Interviewer: The site on the toxin CcdB mixes exposed charges with a hydrophobic patch, so a binder has to satisfy polar groups and cover greasy ones at close quarters. Our binder is a nanobody, numbered sequentially along the chain, as is the target.

The target sequence is: MQYDVFDNPSPRTRDTYPYVLDIQSDLLRSLPTRMVAPLAATSLAASQLPSRLCPVIPINGRKLTLVPFEAAPLDKRFLKKSIANAKNRADDIVAAMDAVISGI

The starting nanobody is: QVQLQESGGGLVQPGGSLRLSCAASGSFIGILDAGWYRQAPGKQREQVATIDILSRTDYADSVKGRFTISRDNAKNTVYLQMNSLKPEDTAVYYCNAYLLLGSGKEEESWGQGTQVTVSS

Co-folded model of the target and the binder:
């Protein structure tokens, strides 16, 4: 489902990027992949990038930084059970994706 | 069981190129992460390049701009393109991967290694 949050399936990068955020519309649910963007541990990303481009999103009490310019398609078979949903922050997420596209 | 098989090593002159391949075989859903490591005689094994499930890459400083890691998920194969080779790149190169098994468990595997020798 759009805005679902999953554990990062990558063992090597899980410490730096604990989760991935599904940003793909649910109208595209029949595709074998979901477009996901990483959620980073906030200590580094929050200090170096504009907050509109890389908003901080709380997930289960943990502050994480969205990195929208690293979004990529991910085969659904690697996505386990969703651990949260960030739909309450949809406006910030859409604005971040717009910033990637528009440069503002 | 999962096995990793390296190929593409050999003897090459300085400034030359080689392409290493690492093919994963066995019973698994797919490769999660992969990487190339190398060990020269008398030295510790070092990370050369890694690639994650989202195709994000990381390189050792000594190989940046010369080496490129890539993956072909349809072939369950990971590659290392090595350009502008130097004598310092002489080592045994090992493939490493984490694979997602049908059970949902992750399995780490290593290849047997392939020798790369850069000498005039």
């Amino acid at each position: 489902m759009q805005y679902d949050v999953f554990d990062n399936p990558s063992p090597r990068t899980r410490d730096t990027y604990p989760y991935v955020l599904d940003i793909q519309s649910d109208l595209l649910r029949s595709l074998p992949t979901r477009m996901v963007a990483p959620l980073a541990a906030t200590s580094l990303a929050a200090s170096q990038l504009p907050s509109r481009l890389c908003p901080v999103i709380p997930i289960n009490g943990r502050k994480l930084t969205l990195v929208p310019f690293e979004a990529a398609p991910l085969d659904k078979r690697f996505l386990k059970k969703s651990i949260a949903n960030a739909k309450n922050r949809a406006d910030d997420i859409v604005a971040a994706m717009d910033a990637v596209i528009s440069g503002i | 069981q999962v096995q990793l098989q390296e190929s593409g090593g050999g003897l090459v002159q300085p400034g030359g190129s080689l392409r290493l391949s690492c093919a994963a075989s066995g019973s698994f859903i797919g490769i999660l992460d992969a990487g190339w490591y190398r060990q020269a005689p008398g030295k510790q094994r070092e990370q050369v390049a890694t690639i994650d499930i989202l195709s994000r890459t990381d390189y050792a400083d000594s190989v940046k701009g010369r080496f490129t890691i890539s993956r072909d998920n349809a072939k369950n194969t990971v590659y290392l393109q090595m350009n502008s080779l130097k004598p310092e790149d002489t080592a045994v190169y090992y493939c490493n991967a984490y694979l997602l098994l049908g059970s949902g468990k992750e399995e780490e595997s290593w290849g047997q290694g392939t020798q790369v020798t850069v000498s005039s």

How does it sit?

Designer: Every structure and outcome here is a computed prediction, with no experimental measurement behind it. The nanobody's CDR1 lies along the target's loop and short helix from P9 to R12. CDR2 covers the target's V36, A72 and L74, while CDR3 reaches its R14, F78 and K80.

Interviewer: Start with N96Q, in CDR3.

Designer: The binder's N96 hydrogen-bonds to the target's R12. With glutamine, the modelled interface is essentially unchanged. The longer amide keeps that bond, although the binder's L54 loses touch with the target's V36 and L74. The starting design remains the running best.

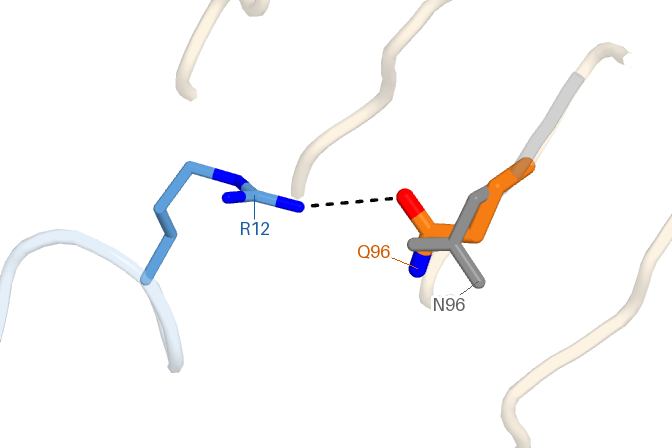
N96Q beside the target's R12, with the old side chain gray, the new one orange and target residues blue. Throughout, dashed lines are the polar contacts of just the one model drawn; only those that persist from model to model count as bonds in the text.

Interviewer: What about L54F together with G102D?

Designer: L54, in CDR2, rests on the target's V36, A72 and L74; G102, in CDR3, has no lasting contact. The modelled interface holds level. The ring adds the target's P9 and V20, while the aspartate finds no partner. The contacts don't explain why wider coverage brings no gain, and neither mutation is kept.

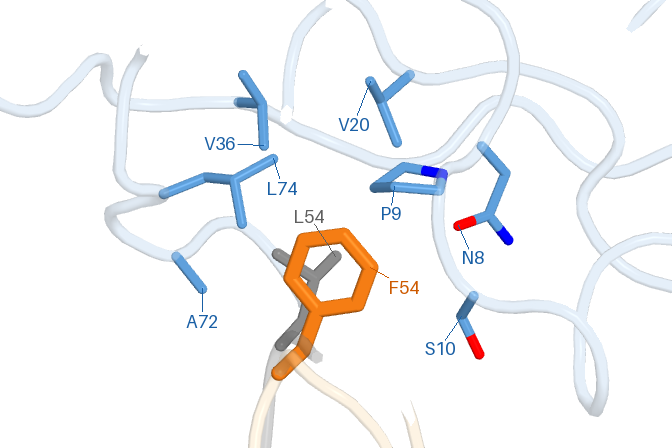
L54F among the target's P9, V20, V36, A72 and L74.

Interviewer: And D33G with R56K?

Designer: D33, in CDR1, hydrogen-bonds to the target's S10 and the backbone of R12. R56, in CDR2, lies against the target's Y17 and P38 and forms a salt bridge with E70. This mutant's modelled interface deteriorates sharply. Lysine keeps Y17 and the salt bridge, but glycine only grazes R12. I suspect the lost hydrogen bonds, though the pair doesn't separate the causes.

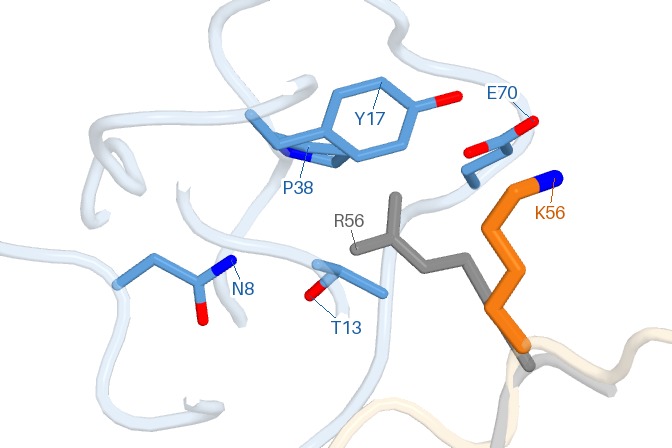
R56K near the target's Y17, P38 and E70.

Interviewer: How does I53F fare?

Designer: I53, in CDR2, nestles against the target's P9, S10, L74 and F78. The modelled interface deteriorates. Phenylalanine reaches the target's N8 and V20 but gives up F78, and the binder's L32 and L54 shed contacts too. Despite gains elsewhere, the ring seems to disturb its neighbours' packing.

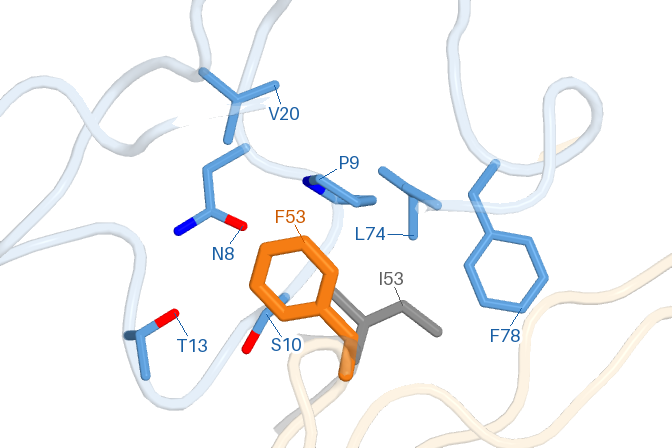
I53F with the target's N8, P9, S10, V20, L74 and F78.

Interviewer: Take L32F with D52Q.

Designer: L32, in CDR1, sits against the target's P9, P11 and F78, and D52, in CDR2, touches its T13. Here the modelled interface deteriorates severely. No reliable binding arrangement emerges, so there are no new contacts to read, and either mutation could be responsible.

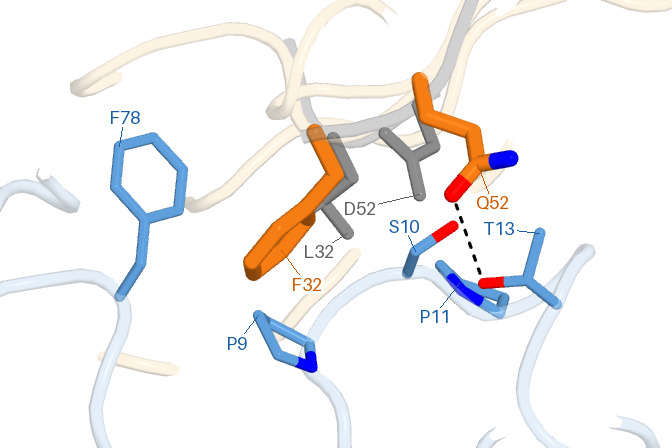
L32F and D52Q near the target's P9, P11, T13 and F78.

Interviewer: What does D33E do?

Designer: It lengthens the acid that bonds to the target's S10 and R12 backbone. The modelled interface deteriorates badly, and the nanobody's placement becomes uncertain. Since the charge is preserved, reach probably matters: an extra methylene could carry the carboxylate past its partners.

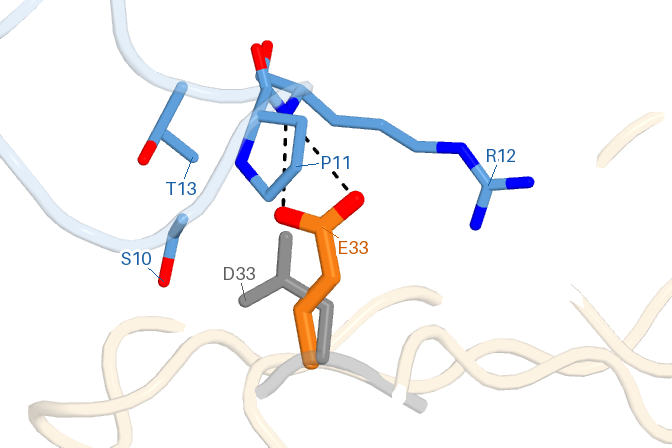
D33E beside the target's S10, P11, R12 and T13.

Interviewer: Then I53W?

Designer: Tryptophan replaces the isoleucine lying between the target's P9, S10, L74 and F78. There is a large deterioration in the modelled interface, with no dependable pose. Together with phenylalanine, this suggests that bigger rings fit that space poorly.

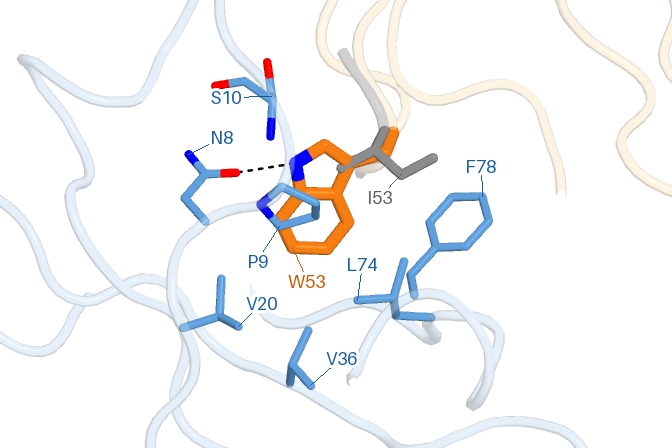
I53W among the target's P9, S10, L74 and F78.

Interviewer: What happens with L100I?

Designer: L100, in CDR3, leans on the target's F78. With its isomer, the modelled interface deteriorates. Isoleucine still touches F78, so the contacts leave this unexplained. Branching closer to the backbone may suit the loop less well.

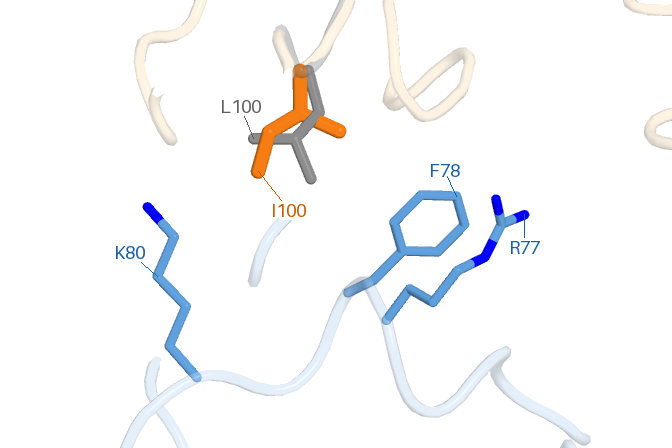
L100I near the target's R77, F78 and K80.

Interviewer: And L32F by itself?

Designer: This isolates the leucine against the target's P9, P11 and F78. The modelled interface deteriorates steeply, and the complex has no trustworthy arrangement. So L32F alone is enough to cause a loss like the earlier pair's, perhaps because the prolines and F78 leave little room for a ring.

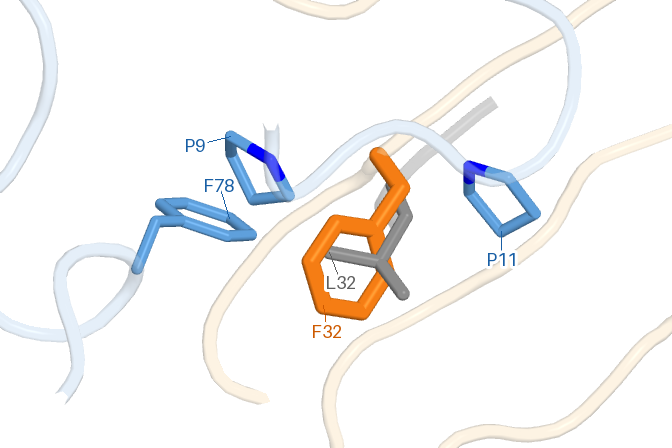
L32F with the target's P9, P11 and F78.

Interviewer: Consider D52R with G104T.

Designer: D52 touches the target's T13, and the backbone of G104, in CDR3, hydrogen-bonds to its K80. The pair makes the modelled interface deteriorate greatly. Arginine still touches T13, but threonine loses K80. The binder's I29 gains a backbone bond to the target's R77, while the binder's R56 leaves Y17. Added positive charge near the target's arginines might hurt, as might losing glycine's flexibility.

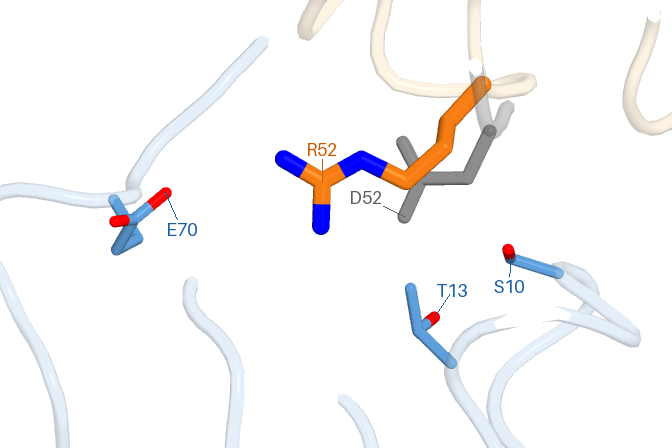
D52R near the target's S10, T13 and E70.

Interviewer: What about D33Y?

Designer: A large aromatic replaces the aspartate bonded to the target's S10 and R12 backbone. The modelled interface deteriorates heavily. Tyrosine lies against R12 and T13 without those bonds, and the binder's N96 and framework Y37 also lose their hydrogen bonds to R12. Aspartate apparently helps organise the whole network around that arginine.

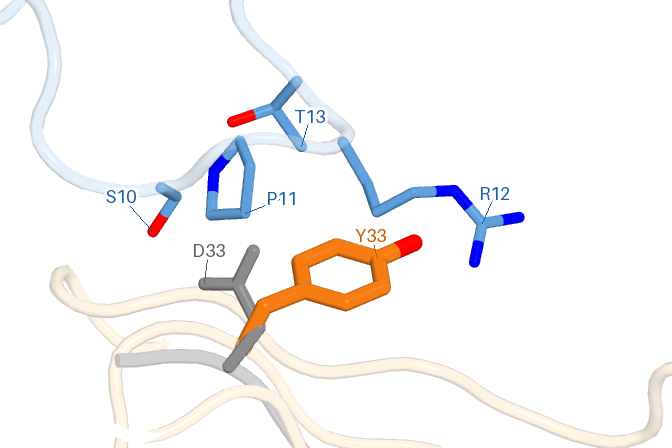
D33Y beside the target's S10, R12 and T13.

Interviewer: And D33L?

Designer: Leucine is close in shape to the aspartate at the target's S10 and R12. Again the modelled interface deteriorates drastically, leaving the pose unresolved. Leucine cannot accept hydrogen bonds, so similar shape seems insufficient.

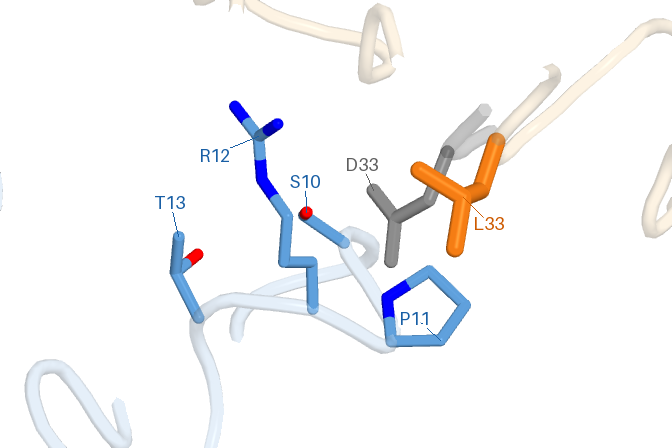
D33L against the target's S10, P11 and R12.

Interviewer: How about D33T with I53Y?

Designer: Both original residues touch the target's S10, with D33 also holding R12 and I53 meeting P9, L74 and F78. The result is a severe deterioration of the modelled interface and no settled placement. Removing the carboxylate and adding a ring both echo earlier losses, so I can't apportion blame.

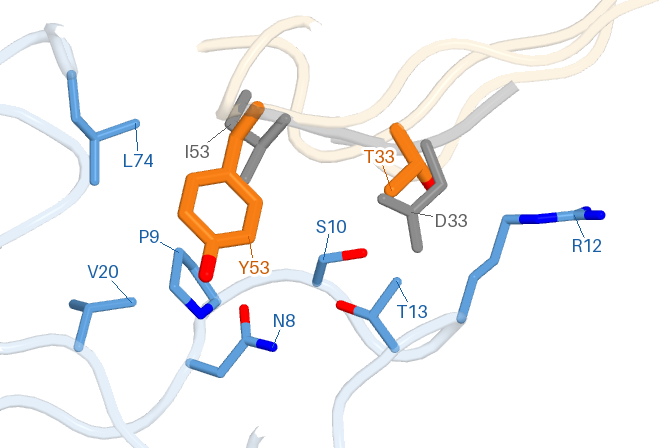
D33T and I53Y near the target's P9, S10, R12 and L74.

Interviewer: And G30L with D33S?

Designer: G30, in CDR1, only brushes the target's F78, while D33 makes its bonds to S10 and R12. The modelled interface deteriorates by a wide margin, with no credible docking. Serine's hydroxyl may be a poor substitute for a carboxylate, though leucine could also strain or crowd the loop.

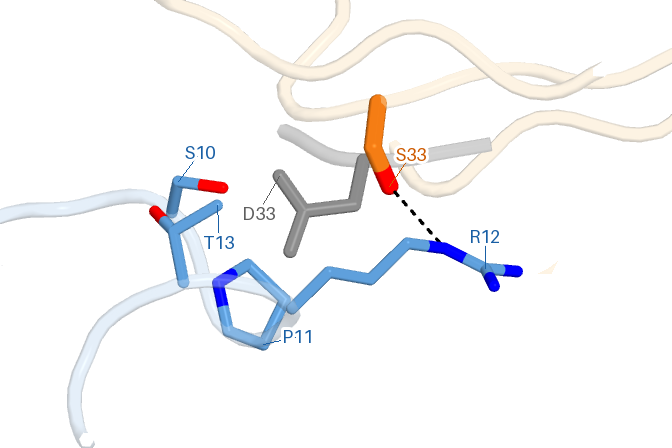
D33S beside the target's S10, P11, R12 and T13.

Interviewer: What comes of R56K with L100D?

Designer: R56 contacts the target's Y17, P38 and E70, and L100 its F78. The modelled interface improves, and this mutant becomes the running best. Aspartate stays against F78 and adds a salt bridge to the target's K80, whereas lysine only skims E70. The binder's I29 gains a backbone bond to the target's R77, and the binder's D52 loosens from T13. The new charge pair, which neither leucine nor isoleucine can form, is a plausible cause, but L100D is not isolated.

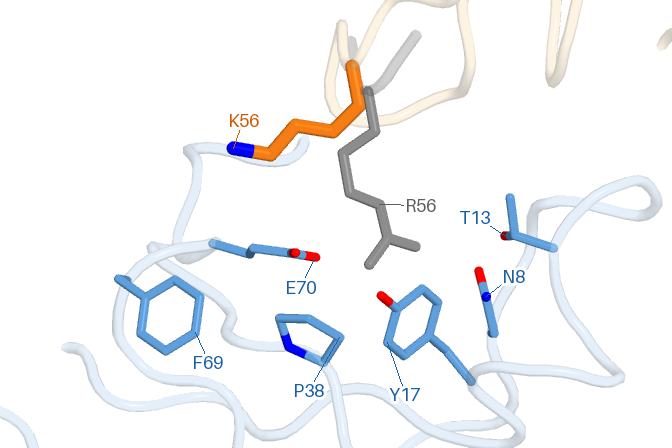
R56K with the target's Y17, P38 and E70.

Interviewer: On that background, what do A34Q and G35R do?

Designer: Both positions are in CDR1. The backbone of A34 hydrogen-bonds to the target's R12, which G35 lightly touches. The modelled interface deteriorates sharply, and no convincing pose remains. Long side chains may crowd R12 or the nanobody's own fold, and another arginine could repel R12. Both mutations are dropped.

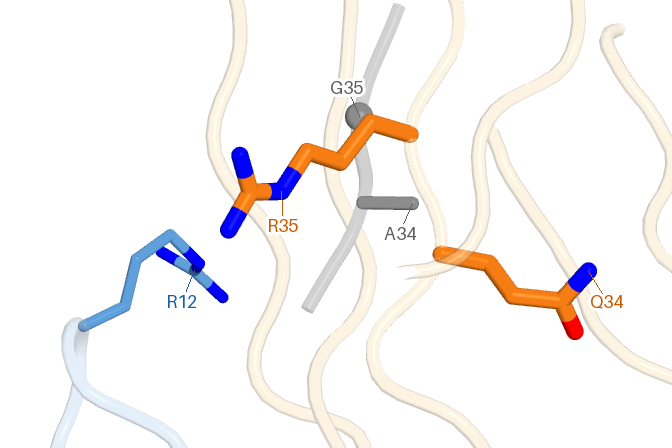
A34Q and G35R beside the target's R12.

Interviewer: And L54F alone, on the running best?

Designer: Leucine still covers the target's V36, A72 and L74. With phenylalanine, the modelled interface improves, so it is carried forward. The ring keeps those contacts and adds N8 and V20, and the binder's D33 picks up the target's P11. Fuller coverage of the hydrophobic patch probably helps. The earlier level result could reflect either G102D or the different background.

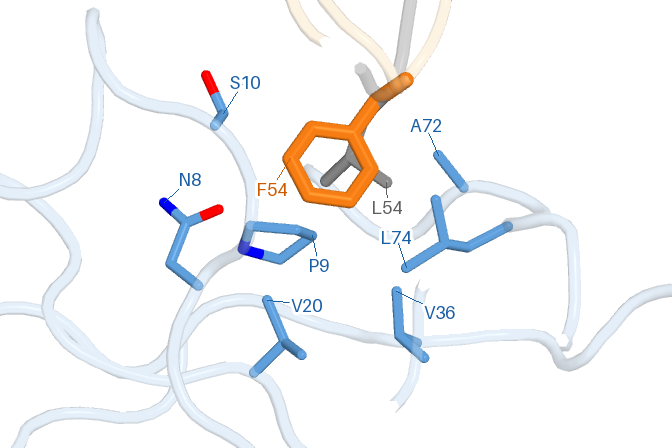
L54F among the target's N8, V20, V36, A72 and L74.

Interviewer: What about D52T with S55G?

Designer: Both are in CDR2. D52 now just grazes the target's S10 and T13, and S55 has no stable contact. The modelled interface improves, making this the running best. The new residues touch no more than the old, but the binder's F54 gains the target's P9 and S10, while the binder's N73 loses a backbone bond to the target's R77. The loop may settle differently, though neither mutation can be credited alone.

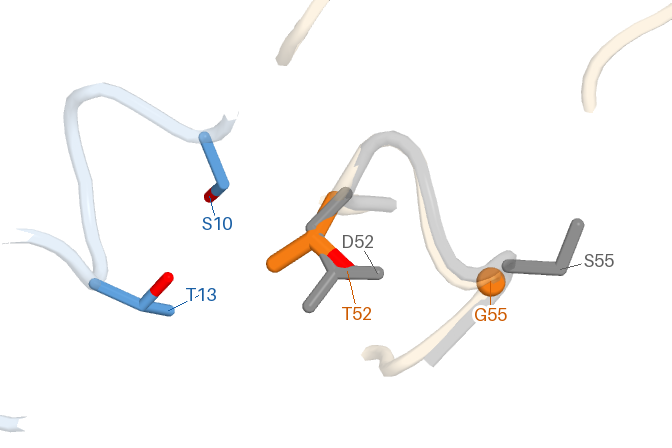
D52T and S55G near the target's S10 and T13.

Interviewer: Which design comes out best overall?

Designer: That one, carrying D52T, L54F, S55G, R56K and L100D. Its modelled interface is confidently placed and greatly improved over the start. In the final model, the binder's F54 rests on the target's N8, P9, S10, A72 and L74, and its K56 forms a salt bridge with E70.

Its sequence is: QVQLQESGGGLVQPGGSLRLSCAASGSFIGILDAGWYRQAPGKQREQVATITIFGKTDYADSVKGRFTISRDNAKNTVYLQMNSLKPEDTAVYYCNAYLDLGSGKEEESWGQGTQVTVSS

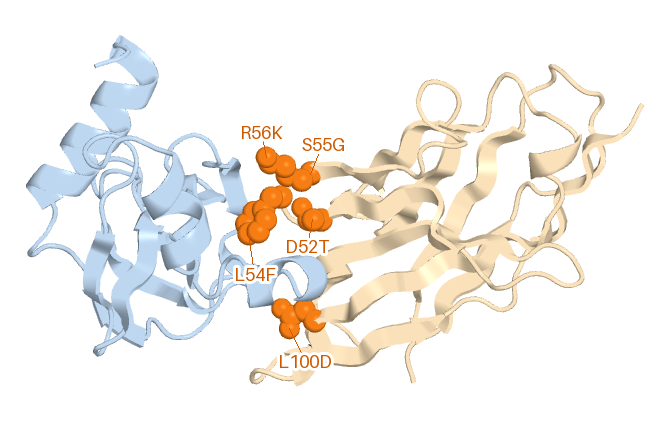
The whole final complex, with the target pale blue, the binder pale orange and side chains that differ from the start as orange spheres.

Interviewer: So what does this target want from a binder?

Designer: Above all, the predictions favor aspartate at binder position 33, bonding to the target's S10 and R12 backbone, with the binder's Y37, N96 and Y98 also surrounding R12. Glutamine is tolerated at 96. On the hydrophobic surface, they favor the binder's aliphatic L32 and I53 against the target's F78, and phenylalanine at 54 over A72 and L74.

Around the edge, the favored design pairs charges: the binder's K56 with the target's E70, D100 with K80, and E106 with R14. It also has threonine at 52 and glycine at 55, supported only as a pair. The predictions argue against replacing the binder's D33, even with glutamate, against rings at 32 or 53, against isoleucine at 100, and against enlarging 34 and 35 together.